Our target was a bacteriophage head-tail adaptor from Bacteroides, or possibly one domain of it. The site lay mostly on its strands, where hydrophobic side chains sat among charged ones.

Here is the target: MRAALLREFIIIYRYENIQSETGQITKEKKEIALLRAYRLKSTGQNKEVAKELFDSQSIVFQIRYFPDIQDSDIISYKDTEYKITFIDENIWDRTLKITVQKINK

And here is the starting binder, a nanobody: QVQLVETGGGLVQPGGSLRLSCTASGFSSSYLIGTWYRQAPGKQRELVAVITLESGLTNYTDSVRGRFTISRDNTKNMVYLQMNSLKPEDTAVYYCNVNYSSSWGQGTQVTVSS

A model of the two together, with the target as the first chain:
Amino acid sequence: MRAALLREFIIIYRYENIQSETGQITKEKKEIALLRAYRLKSTGQNKEVAKELFDSQSIVFQIRYFPDIQDSDIISYKDTEYKITFIDENIWDRTLKITVQKINK
Amino acid sequence: QVQLVETGGGLVQPGGSLRLSCTASGFSSSYLIGTWYRQAPGKQRELVAVITLESGLTNYTDSVRGRFTISRDNTKNMVYLQMNSLKPEDTAVYYCNVNYSSSWGQGTQVTVSS
Repeated sequence: MRAALLREFIIIYRYENIQSETGQITKEKKEIALLRAYRLKSTGQNKEVAKELFDSQSIVFQIRYFPDIQDSDIISYKDTEYKITFIDENIWDRTLKITVQKINK
Repeated sequence: QVQLVETGGGLVQPGGSLRLSCTASGFSSSYLIGTWYRQAPGKQRELVAVITLESGLTNYTDSVRGRFTISRDNTKNMVYLQMNSLKPEDTAVYYCNVNYSSSWGQGTQVTVSS
């Protein structure tokens, strides 16, 4: 993957369980990585309303291989958090395509 | 109102150094991200460097890695870009941003020429 395509950046967050002195378990959000990313554009025709709604709430990022990523990680992009719905590894060019969906509150 | 002011640009010879500063005002104390971009004549604005507030994680475009260092001073709400080993290809107007603000400063011109 050419470096010139990596025009975006994402933060990977991970929630980790932390046990207090009293044994109480809480979850803490930790920054795992700050990665450059290529945001893949929807190509071709936008024929279907359902596809347009999906594209507005879903993004595909292409990143260089990052083996520590987990399906449960949270992606932050432009101050908005996304859950990972799919990770697709391309062994040939050692990249990952990660499909993410906006977390609605 | 968000305001971003870039300073520290100038004319420098190849191999020289400059330190850019970004003063950000009008932001809440919860901003998370400092960035530097640059735009050369006739080209699109490109990402140069990024830093996170919480952990101080940094990332750089490949052409500046090892030569530029992004940093911030949380007490002064400033973001910096230390540029070393400058090359003519680094000639551009440099812009900072904070938290993907839609507001932009005037930028600061960096010119690397012998």

Every structure and outcome here was computed rather than measured. Numbering runs sequentially along each chain, without an antibody scheme.

Keep in mind the target's hydrophobic F9, I11, A33 and L34, and its charged E31, R36, K78 and D79. Replacements always belong to the binder, and the residues they touch to the target. Each trial began from the best design so far, which I'll call the template.

## Trial 1

We begin with L32M in CDR1, and E54R and L57P in CDR2. L32 had grazed D79, E54 sat near the like-charged E31, and L57 rested against E31 and A33. Computed binding went down sharply. No reliable pose emerged, perhaps because proline distorted CDR2.

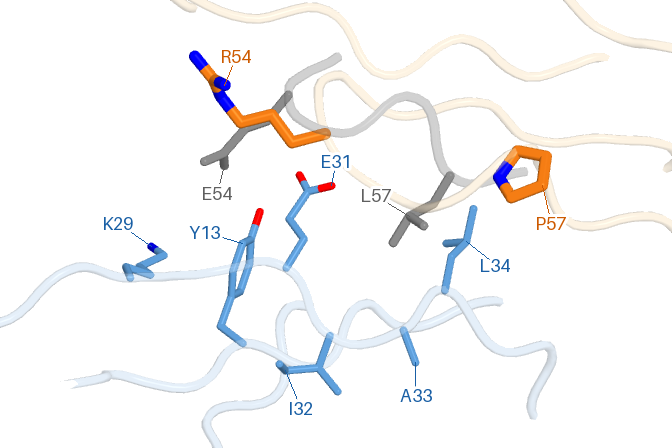
L57P and E54R overlaid on the earlier pose near target E31 and A33, with old side chains gray, new ones orange and target residues blue. Here and below, any dashes link polar atoms that lie close in one sampled model; a bond that most other predictions lack is treated as absent in the text.

## Trial 2

Next came T35F and T52M. T35 had touched F9, while T52 met I11 and L34 and hydrogen-bonded to E31. The predicted effect was strongly negative. The binder could not be placed with confidence; both positions may lack room for larger side chains.

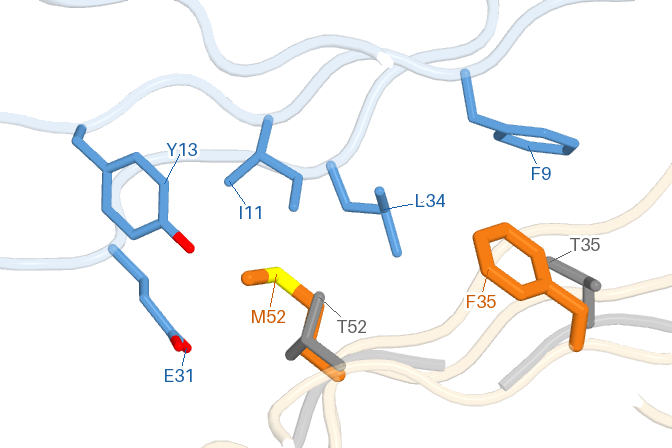
T35F and T52M beside target F9, I11, E31 and L34.

## Trial 3

T35S, L57Y and Y100N changed the residues against F9, against E31 and A33, and against F9 and K78, respectively. The modelled interaction got much weaker. With no dependable structure, I can only suggest that too little covered F9.

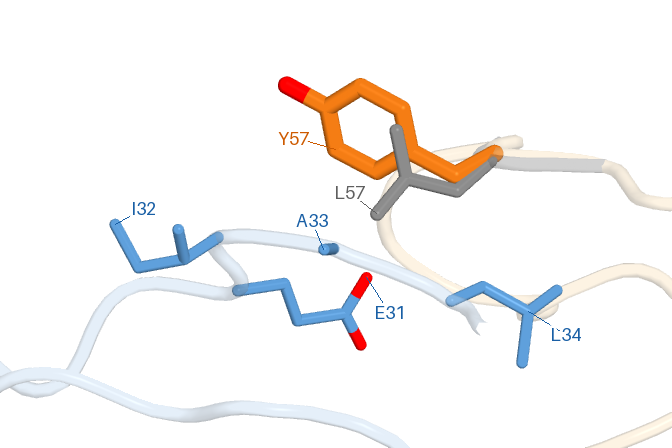
L57Y overlaid on the earlier pose near target E31 and A33.

## Trial 4

What about L32Y, S55W and L57W? L32 had skimmed D79, S55 hydrogen-bonded to E31, and L57 covered E31 and A33. This set was predicted to impair binding severely. The pose was uncertain, and two tryptophans may have crowded CDR2.

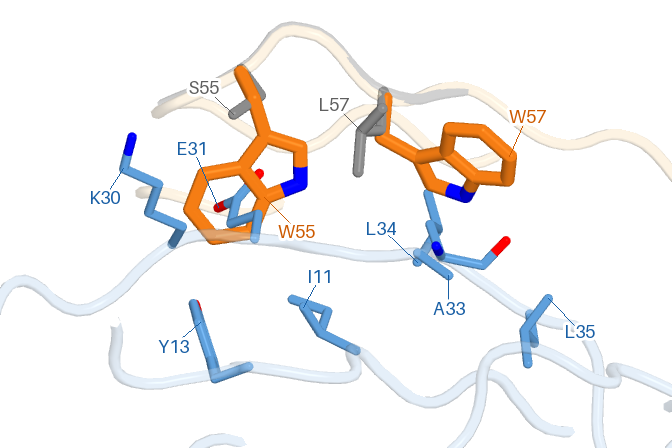
S55W and L57W overlaid on the earlier pose near target E31 and A33.

## Trial 5

N59E and Y100E introduced two acids. N59 had touched L34 and R36, hydrogen-bonding to the L34 backbone, and Y100 in CDR3 lay against F9 and K78. Computed binding went down, so the starting design remained the template. E59 kept its neighbours but lost the hydrogen bond, E100 retained only K78, and contacts elsewhere slipped. Any of these losses could have contributed.

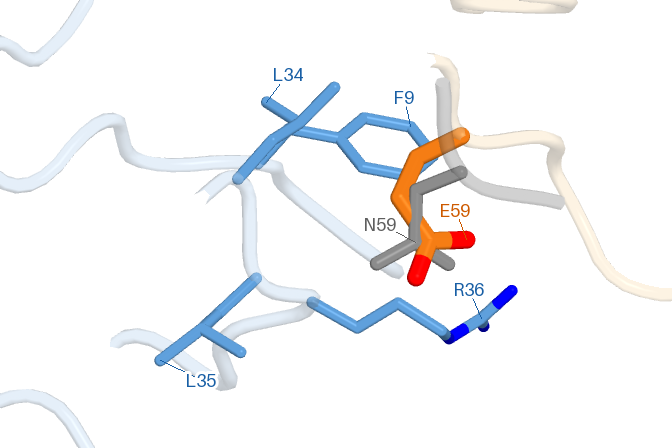
N59E beside target L34 and R36.

## Trial 6

Now take I33Y, E54K and Y100D. I33 in CDR1 had touched F9, E54 faced E31, and Y100 met F9 and K78. The variant was predicted to bind more tightly and became the template.

Y33 kept F9, reached I11 and hydrogen-bonded to the D79 backbone. K54 and D100 made only glancing contacts, and the framework lost its links to target R7 and R64. Tyrosine's reach and the removal of acid–acid repulsion plausibly outweighed those losses, though we cannot divide the credit.

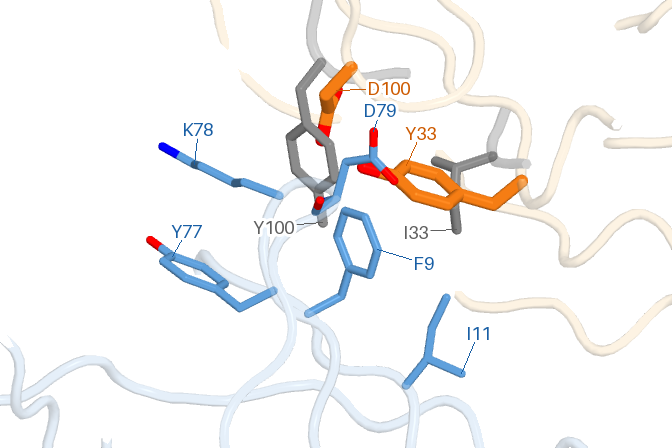
I33Y and Y100D beside target F9, I11, K78 and D79.

## Trial 7

Y33E replaced that tyrosine against F9, I11 and D79, while V50I enlarged a CDR2 residue touching F9 and L34. The predicted effect was heavily negative. No trustworthy pose remained; a carboxylate would probably be costly to bury on this hydrophobic patch.

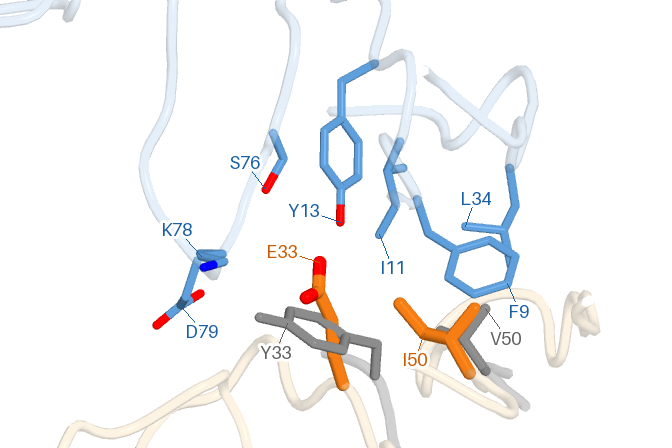
Y33E and V50I beside target F9, I11 and L34.

## Trial 8

Y33F, S55G and N59H altered residues that had hydrogen-bonded to D79, E31 and L34, respectively. Computed binding went far down, leaving the pose unresolved. Phenylalanine and glycine both lack the original hydroxyls, so several polar contacts may have gone together.

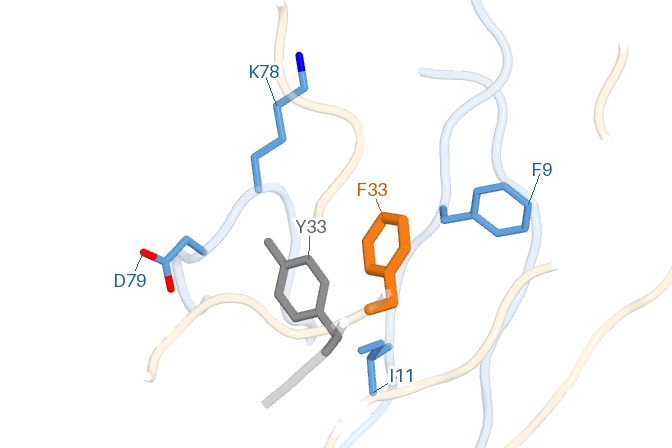
Y33F beside target F9, I11 and D79.

## Trial 9

Then came L32K, Y33L and D100Y. L32 had brushed Y13, E31 and D79, Y33 held F9, I11 and D79, and D100 grazed F9 and K78. The modelled interaction got weaker. K32 formed a salt bridge with D79 and Y100 met K78, but L33 scarcely reached the target, and binder Y60 lost its hydrogen bond to R36. The gains apparently could not cover the losses.

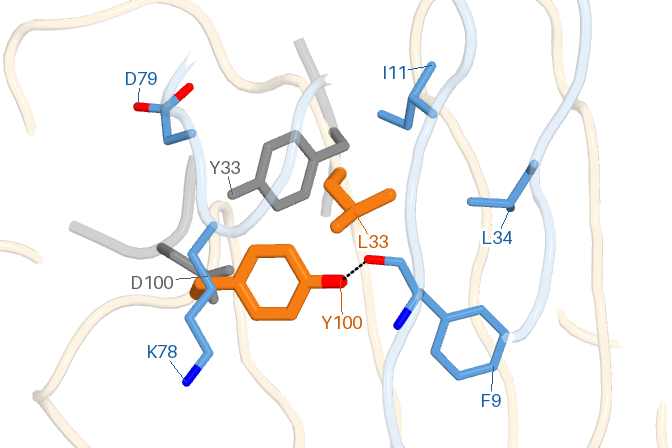
Y33L and D100Y beside target F9, I11 and K78.

## Trial 10

Consider L32Y, S55Q and N99R. L32 had made only light contacts, S55 hydrogen-bonded to E31, and N99 in CDR3 leaned on D79. Computed binding was essentially unchanged, and the template stayed.

The binder shifted, however. Y32 met K78 and D79, Q55 touched I11 and hydrogen-bonded to D79, and R99 found no lasting partner. Binder Y33 and T52 lost their hydrogen bonds, so one set of contacts seems to have substituted for another.

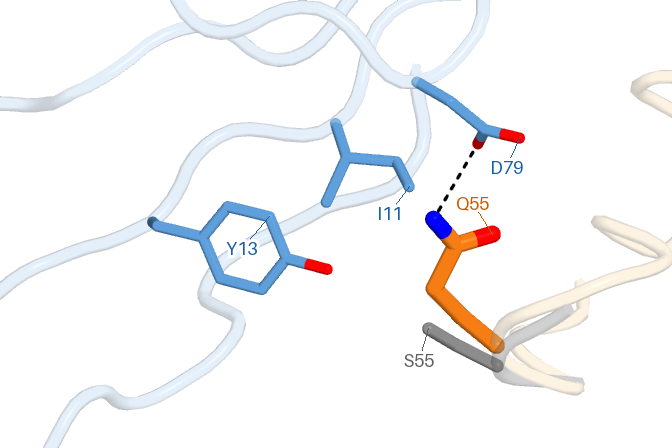
S55Q near target I11 and D79, with the old binder overlaid on the new pose.

## Trial 11

L32Y returned with T52F and L57G. L32 had been peripheral, T52 sat among I11, E31 and L34, and L57 covered A33 and L34. This variant was predicted to bind far more weakly. Its placement was unreliable; crowding at 52 and lost packing at 57 are both plausible causes.

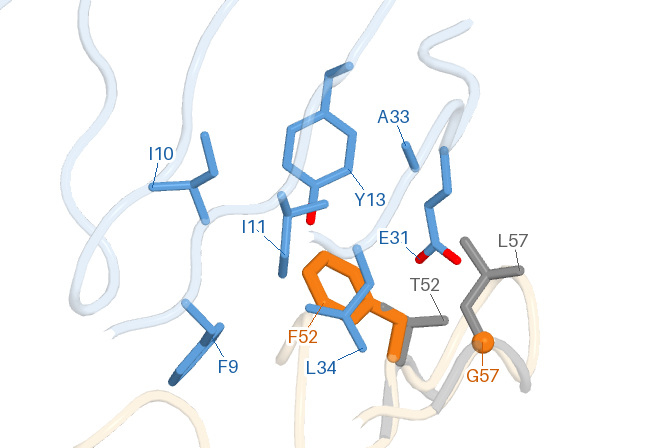
T52F and L57G overlaid on the earlier pose near target I11, E31 and L34.

## Trial 12

Y33I and D100Y restored starting residues, alongside K54R. Y33 had engaged F9, I11 and D79, whereas K54 only skimmed E31, and D100 skimmed F9 and K78. The predicted effect was strongly negative, with no settled pose. Notice that only R54 distinguished this variant from the start, suggesting that arginine added to the cost of losing tyrosine.

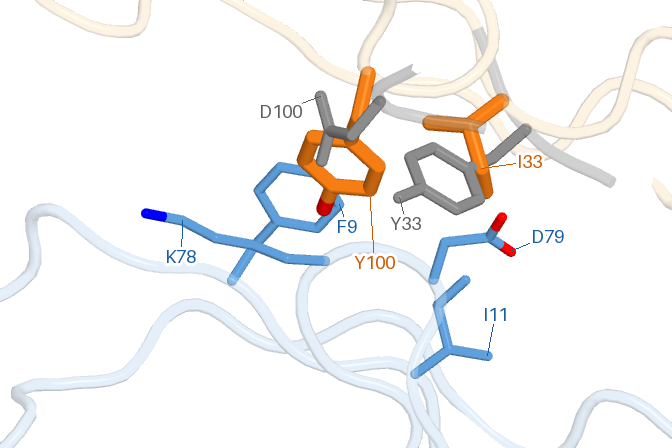
Y33I and D100Y beside target F9, I11, K78 and D79.

## Trial 13

Here we have Y33F, N59Y and D100T. Y33 and N59 had hydrogen-bonded to the target's backbone, while D100 hardly touched it or its side chains. Computed binding went down steeply. No clear pose survived, possibly because both hydrogen bonds were disrupted.

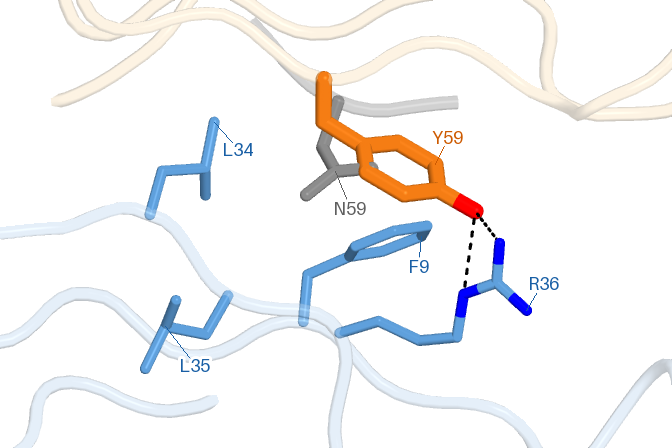
N59Y beside target L34 and R36.

## Trial 14

Y33V, T52I and S55G changed the residue bonded to D79 and both residues bonded to E31. They were predicted to impair binding greatly. The geometry was uncertain, but each replacement removed a hydroxyl, probably leaving polar target groups without partners.

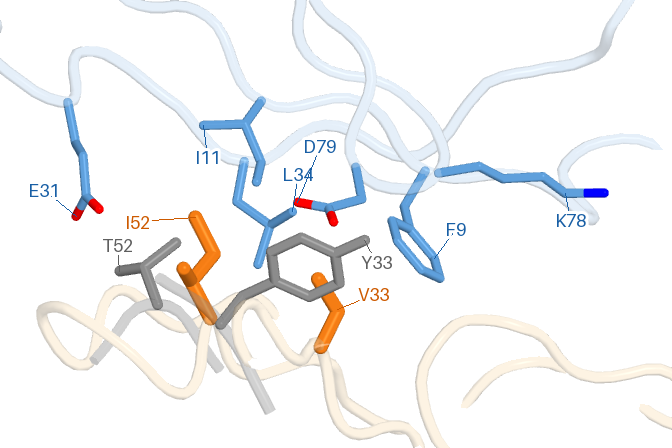
Y33V and T52I beside target I11, E31 and D79.

## Trial 15

Next were L32D and N99S. L32 had lightly touched Y13, E31 and D79, and N99 rested against D79. The modelled interaction got stronger, and both replacements entered the template. Yet D32 sat near the like-charged D79, which S99 only brushed. These contacts do not explain the gain.

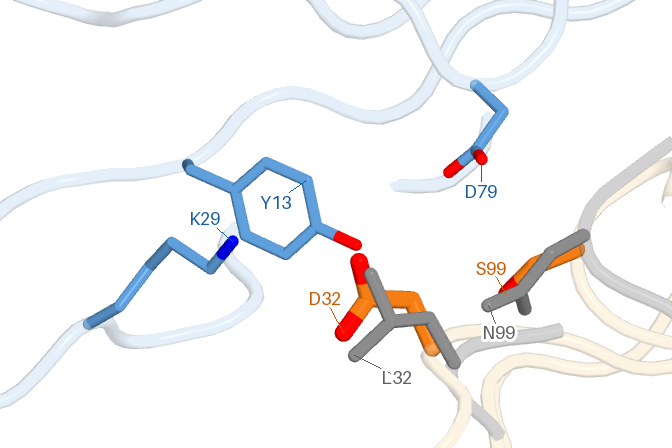
L32D and N99S beside target Y13 and D79.

## Trial 16

Y33I, I51K and S55G followed. Y33 had contacted I11 and bonded to D79, I51 grazed L34, and S55 bonded to E31. Computed binding went down a long way, without a credible pose. Lost hydrogen bonds may have mattered, or lysine may have disturbed the base of CDR2.

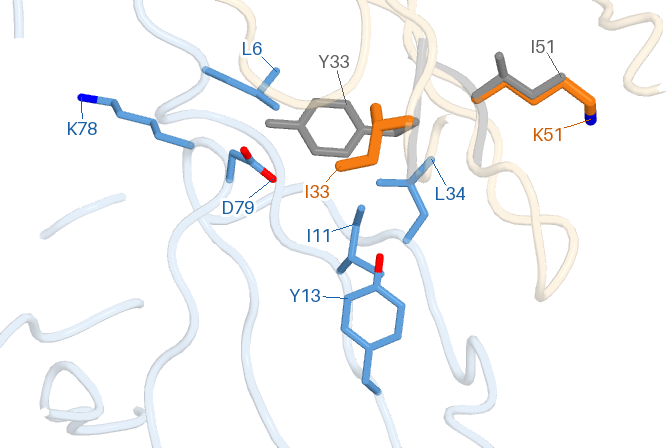
Y33I and I51K overlaid on the earlier pose near target I11, L34 and D79.

## Trial 17

D32K came with L53F in CDR2 and S101T in CDR3. D32 had been close to D79, while neither L53 nor S101 touched the target consistently. The set was predicted to improve binding and became the template. K32 merely brushed Y13 and D79, F53 and T101 found no steady partners, and binder T52 lost contact with L34. Relief of repulsion is a plausible reason, although D32K was never tried alone.

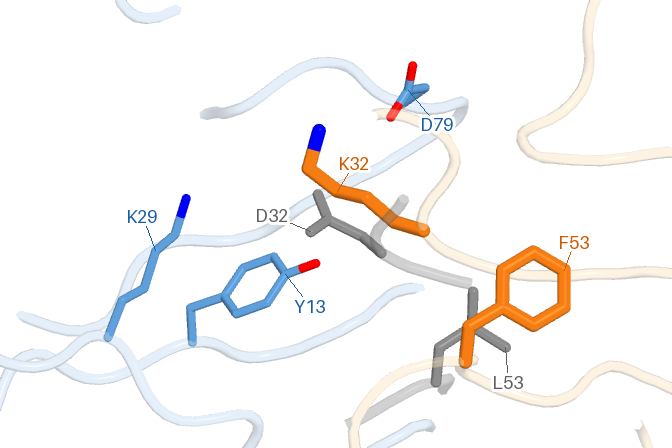
D32K and L53F with target Y13, K29 and D79.

## What the target wanted

That template was the best overall, predicted to bind far more tightly than the start. It carried L32K, I33Y, L53F, E54K, N99S, Y100D and S101T.

Here is its sequence: QVQLVETGGGLVQPGGSLRLSCTASGFSSSYKYGTWYRQAPGKQRELVAVITFKSGLTNYTDSVRGRFTISRDNTKNMVYLQMNSLKPEDTAVYYCNVSDTSSWGQGTQVTVSS

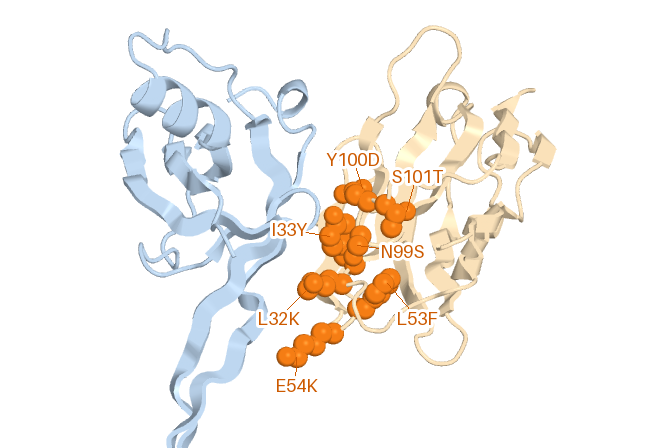
The final complex, with the target pale blue, the binder pale orange and side chains that differ from the start as orange spheres.

So what did the predictions favor? First, cover for the hydrophobic patch: binder T35, L47 and V50 on target F9, and L57 on A33 and L34. Tyrosine suited binder position 33, offering a ring for F9 and I11 and a hydroxyl for the D79 backbone.

Second, they favored polar partners around that patch. The binder's small, hydroxyl-bearing T52 and S55 bonded to E31, N59 to the L34 backbone, and K54 to the K29 backbone. In the framework, the Y60 backbone and acidic D62 held target R36. Positions 32, 99 and 100 gave less consistent lessons.

Finally, the predictions disfavored variants that replaced Y33 or N59, enlarged T52, or put arginine at 54, glycine at 55, or proline, glycine or aromatics at 57. Those replacements came in groups, so treat each warning as an inference.